User: The target is Cullin-5 from Poales, possibly a single domain of it.

Target sequence: MECYENDFEDFLLKNTADYYSIKAQTWILEDSCPDYLLKAEECLKREKDRVAHYLHSSSEPKLSEKVQHELLTQYASQLLEKEHSGCHALLRDDKVEDLSRMYRIFSRITRGLEPVSQIFKQHVTNEGTALVKQAEDAASNKKP

Starting nanobody, numbered sequentially along the chain: EVQLVESGGGLVQAGGSLRLSCVASGITSSLNQMAWYRQPPGNERDWVATIVGRLRLYADSVKGRFTVSRDNAKNTLYLQMNSLEPEDTATYYCWDLTRQIWGQGTLVTVSS

Co-folded model of the target and the binder:
């Protein structure tokens, strides 16, 4: 019985990926970005617990990567760009807890922070532009 | 040509405090988007804190104990680390998200 890795682990990884692929298709349509990320984080924690209790520890990184891929990597731009709950909305509304969770989750994904940092850069630029416009408007208001 | 240089690391007892500094040289504009990461011995680099404008974001493991701040007049990013634990032992790096550059790192060792 050589192979936990070749036979059982491959089956486990495929079934887990298929399961979360279906869940993600539903959740991406129904949930806000913060609610989706809460669910995704809970799923990752639950899968780590399953490995700790029932599986070889060597499976944990592989399983985590599959779950991250199906829930997060494939939907990153959709999540970040959700009109009412995406990264722009969270920045506008100063949603610190939700932004911290988003940053933490995407920081663990290969290149996951690249789209987040672009949105942050736009936000900082927009704030700077707004401050300059306010100063220009104040100067204009003082002109007779 | 921007360079980031961290300082303030060292050996400290558990429960102690340290303040890390990251000085930017060659900057022609303010530090807009900065982060702290840490790399524990034998492990990958982990996110610690990010500052964007007035927004400050923290990893759960450091929330309430660490504070990120910025002094744009000095082109310096700070990390105040309180209630240090042995698990905080790592090399700490600053990261400029806008310019995509890392500092050299400063070692923090927390003894029990």

Reply: Every structure and effect on binding here is a computed prediction, not a measurement.

User: The first round mutates the binder with Q33E and Y58W. In CDR1, Q33 hydrogen-bonds to the backbone of target S117 and rests against F120. In CDR2, Y58 grazes target S100. What happens?

Reply: The variant ranks better and becomes the working design. E33 hydrogen-bonds to target Y103 and S117, and W58's backbone bonds to S100, though binder L55 leaves target L99. The added polar contacts may explain the gain, but neither mutation is tested alone.

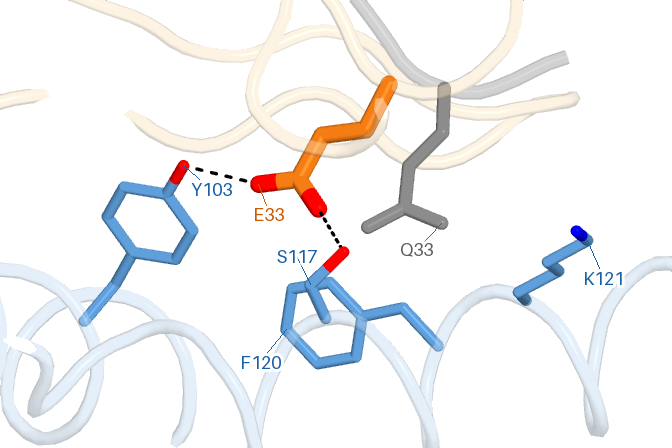
Q33E beside target Y103, S117, F120 and K121, with the old side chain gray, the new one orange and target residues blue. Each close-up shows one of several predicted models, with close polar atoms joined by dashes; some don't hold up in repeat predictions, and the text doesn't count them.

User: Next come E33H, T50M and W58I. E33 and W58 make those new bonds, while T50 in CDR2 packs against target Y103 and hydrogen-bonds to it.

Reply: This ranks far worse, with no reliable binding pose. Losing the polar groups that meet Y103 could matter, but there are no contacts to confirm it.

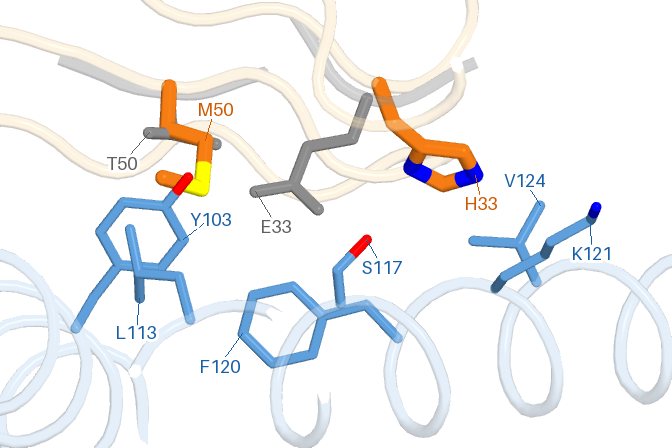
E33H and T50M, overlaid on the earlier pose, near target Y103, S117 and F120.

User: What about E33N, L55H and L97I? E33 bonds to target Y103 and S117, L55 now lies against F120, and L97 in CDR3 meets L113 and S117.

Reply: Together they rank better, and all are carried forward. H55 packs against target L91 and D94, hydrogen-bonding to D94 and the backbone of L91. N33 makes only faint contacts, and I97 keeps S117. Binder Y37 replaces T50 in bonding to Y103, and V52 reaches L91. Histidine's polar ring plausibly offers an anchor that leucine cannot, though its share is not isolated.

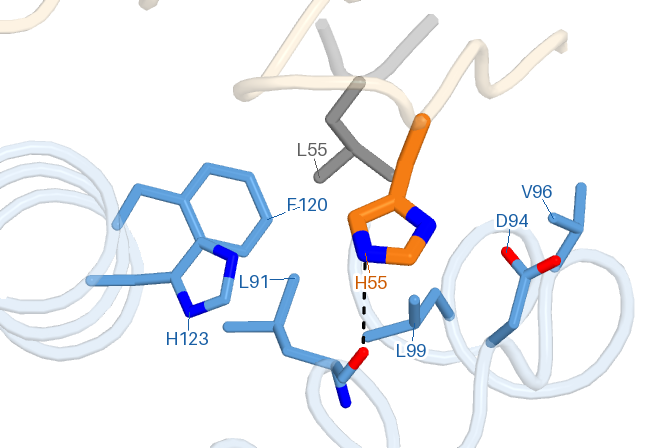
L55H near target L91, D94, L99 and F120.

User: And N33S with R56Y? N33 brushes target S117, F120, K121 and V124, while R56 in CDR2 just reaches V96.

Reply: The pair ranks worse. S33 skims only F120 and V124, and Y56 remains marginal at V96. Serine may fill too little space, but such faint contacts explain little.

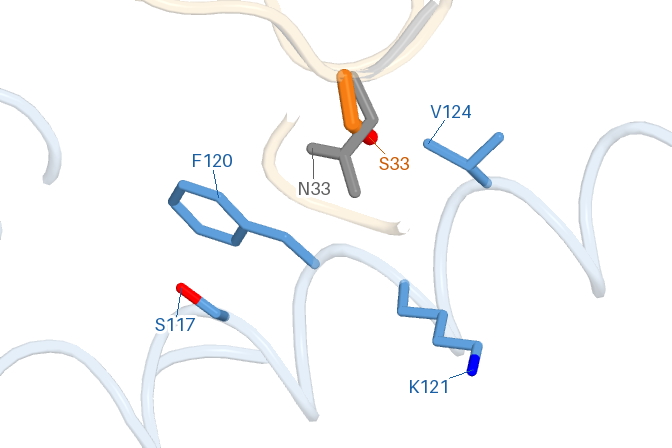
N33S facing target S117, F120, K121 and V124.

User: Now G53N and R56V. G53 in CDR2 lightly touches target V124 and E127, and R56 grazes V96.

Reply: It ranks worse than the working design, although N53 packs against V124 and hydrogen-bonds to E127, and V56 still grazes V96. The contacts don't account for the drop. The loop may need glycine's backbone freedom, or R56 may matter indirectly.

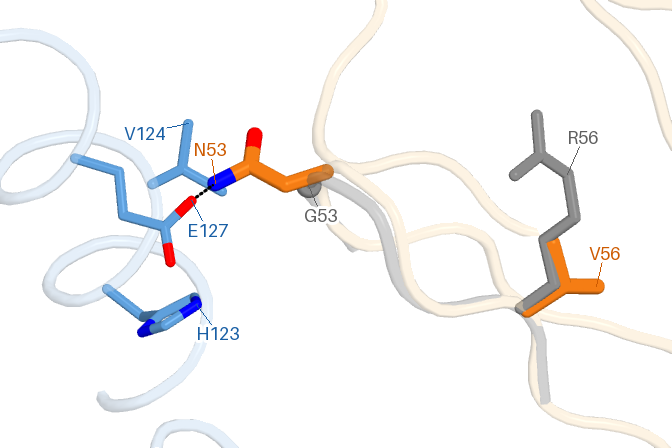
G53N and R56V, with target H123, V124 and E127.

User: How do G53R and T98I fare? G53 is at the edge of target V124 and E127, and T98 in CDR3 leans on K121.

Reply: They rank far worse. R53 forms salt bridges with target D94 and E127 and bonds to L91's backbone, while I98 meets V124. Elsewhere, some contacts appear, but binder Y37 loses its bond to Y103, N32 leaves V124 and W47 leaves S100. This suggests a shifted fit that attractive charge pairs cannot make up for.

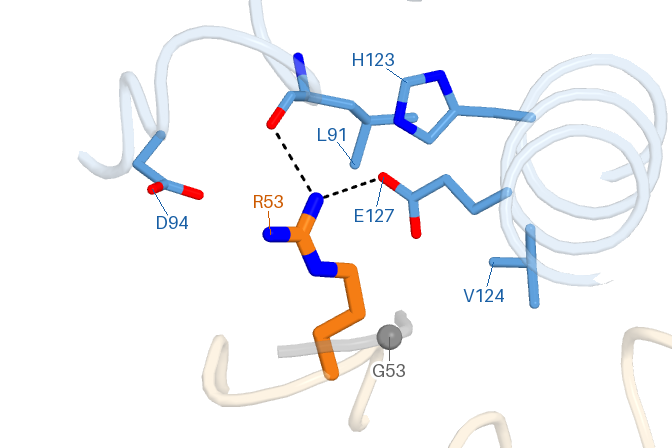
G53R near target L91, D94 and E127.

User: Take N33G and H55Y. N33 sits loosely by target F120 and its neighbors, and H55 bonds to L91 and D94.

Reply: The result ranks far worse, and no pose can be trusted. Tyrosine probably cannot reproduce histidine's bonding geometry, and glycine removes the side chain at 33. Either could be responsible.

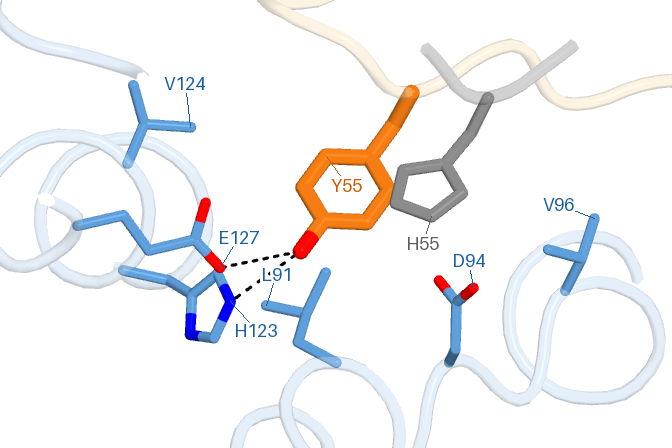
H55Y near target L91, D94 and V96.

User: Then A35Q, G53A and L57V? A35 in CDR1 grazes target Y103, and G53 grazes V124 and E127. L57 in CDR2 nestles among V96, L99, S100, Y103 and F120.

Reply: This variant ranks far worse and has no dependable pose. Shortening L57 may underfill that largely hydrophobic patch, though the larger residues at 35 and 53 could also interfere.

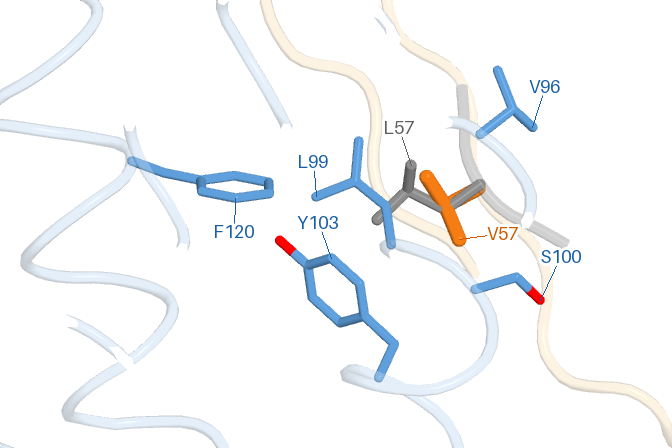
L57V among target V96, L99, S100, Y103 and F120.

User: Next are N32D, R54H and L57F. N32 in CDR1 rests on target V124, R54 in CDR2 forms a salt bridge with E127, and L57 fills the same patch.

Reply: The combination ranks far worse, and its placement is uncertain. Phenylalanine may be the wrong shape for the patch, while histidine likely gives up the salt bridge. These effects cannot be separated.

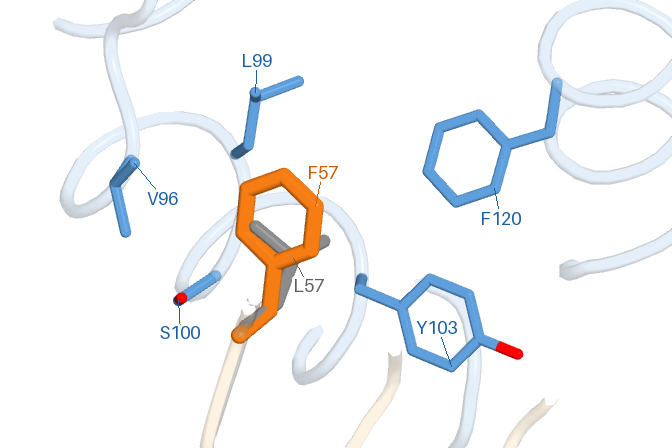
L57F, overlaid on the earlier pose, among target L99, Y103 and F120.

User: What do N33V and I97E do? N33 only skims the surface around target F120, and I97 lies against S117.

Reply: They rank better, giving a new working design. V33 packs against F120, and binder E97 hydrogen-bonds to target Y103 and S117 while still packing on S117. The likely benefit is matched chemistry, with a nonpolar group against the ring and a carboxylate meeting the hydroxyls.

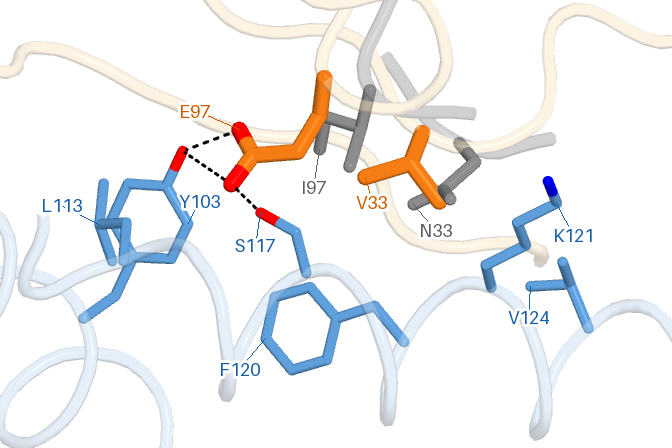
I97E and N33V near target Y103, S117 and F120.

User: Consider N32W, V33W and V52Y. N32 contacts target V124, while V33 and CDR2's V52 both touch F120.

Reply: That set ranks far worse. W32 keeps V124, and W33 spreads over S117, F120 and K121. Y52 meets L91, F120, H123 and V124 and bonds to the target backbone. Binder E97, however, stops packing against S117, so the bulky rings may disturb the fit despite touching more surface.

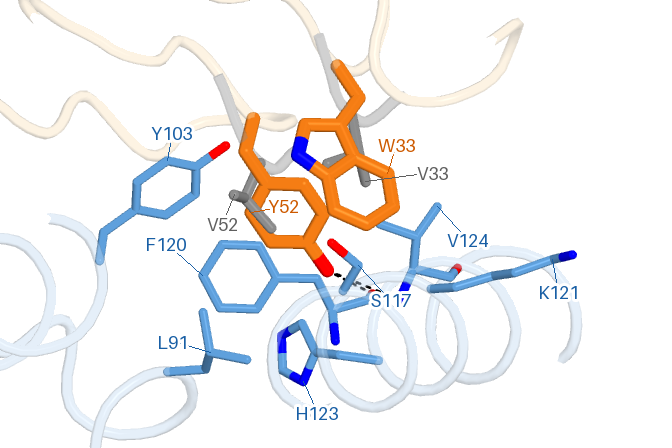
V52Y and V33W around target S117, F120, H123 and V124.

User: And G53V with L57Q? G53 just touches target V124, and L57 occupies the patch around L99, Y103 and F120.

Reply: With both, the design ranks far worse and lacks a credible pose. Glutamine would put a polar amide in a greasy site, and valine may strain the loop at 53.

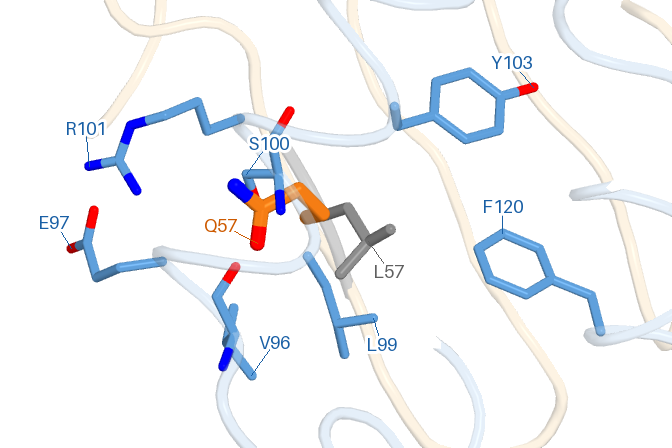
L57Q, overlaid on the earlier pose, near target V96, L99, Y103 and F120.

User: How about R56G and L57V? R56 brushes target V96, and L57 spans V96, L99, S100, Y103 and F120.

Reply: The ranking is far worse. G56 still brushes V96 and binder V33 gains K121, but V57 keeps only L99 and S100. Valine seems too short to reach the aromatic rings, although glycine may also loosen the loop.

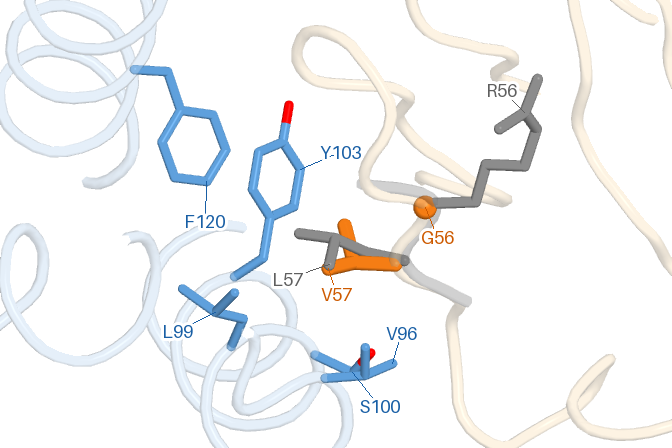
L57V and R56G beside target V96, L99, Y103 and F120.

User: Now T50I and E97D. T50 packs against target Y103, and binder E97 bonds to Y103 and S117.

Reply: This ranks about the same, so the working design stays. I50 touches Y103 and F120, the shorter D97 bonds only to S117, and binder L57 loses Y103. Gains and losses may cancel.

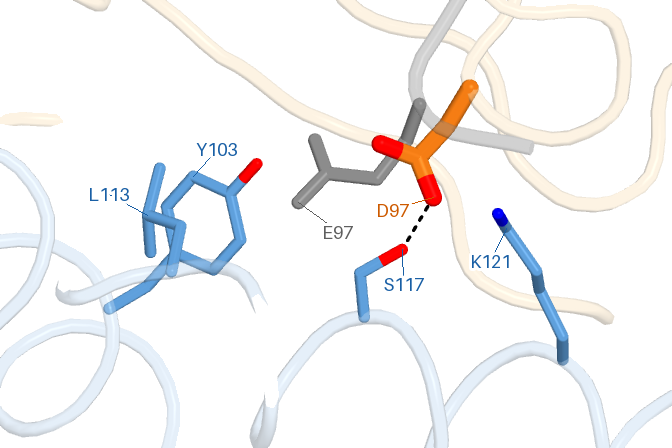
E97D near target Y103, L113 and S117.

User: What of N32F and V33Y? N32 lies on target V124, and V33 on F120.

Reply: These rank far worse. F32 retains V124, and Y33 packs against S117, F120 and K121 and bonds to S117. Yet binder L57 leaves V96, and binder E97 no longer packs against S117. Large rings in CDR1 again appear to unsettle contacts elsewhere.

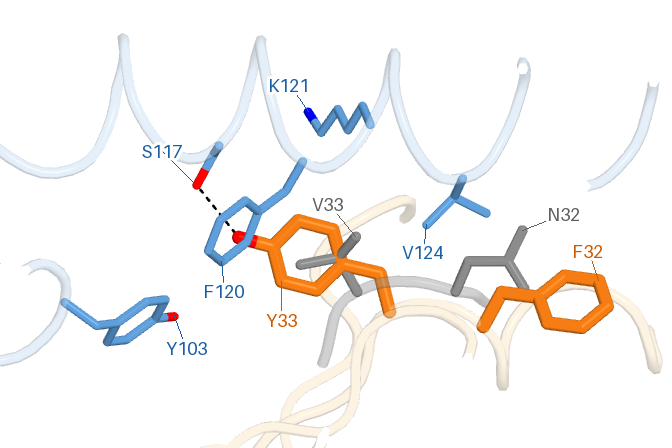
V33Y and N32F near target S117, F120, K121 and V124.

User: Which design is best overall, and what does this target want?

Reply: The round ten design, carrying Q33V, L55H, Y58W and L97E relative to the start, ranks far better than the starting nanobody and has a confidently predicted interface.

Final sequence: EVQLVESGGGLVQAGGSLRLSCVASGITSSLNVMAWYRQPPGNERDWVATIVGRHRLWADSVKGRFTVSRDNAKNTLYLQMNSLEPEDTATYYCWDETRQIWGQGTLVTVSS

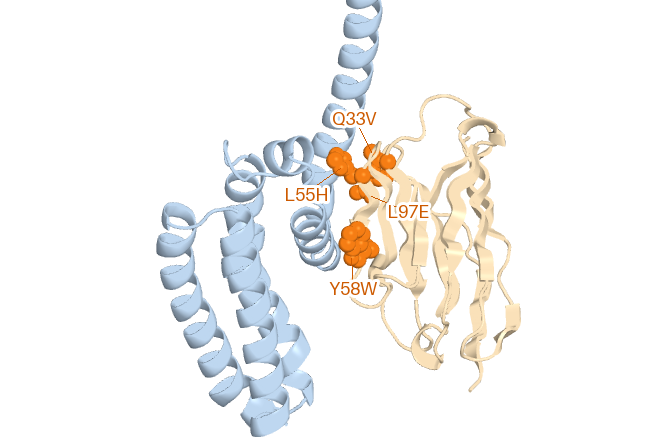
The final complex, with the target pale blue, the binder pale orange and side chains that differ from the start as orange spheres.

The predictions favor compact hydrophobic side chains on the target's helical face: leucine at binder 57 among L99, Y103 and F120, and valines at 33 and 52 against F120. Polar anchors surround them, with histidine at 55 for target L91 and D94, and an acid at 97 for S117, glutamate also reaching Y103. W58 meets target V96 and S100. In the framework, Y37 bonds to Y103, W47 covers Y103 and R104, and D60 and K63 pair with target R104 and E97.

The predictions disfavor aromatic bulk at binder 32 and 33, very small residues at 33, and replacing G53, R56 or L57, though these changes always come with other mutations. Extra contacts appear to help only when the central fit survives.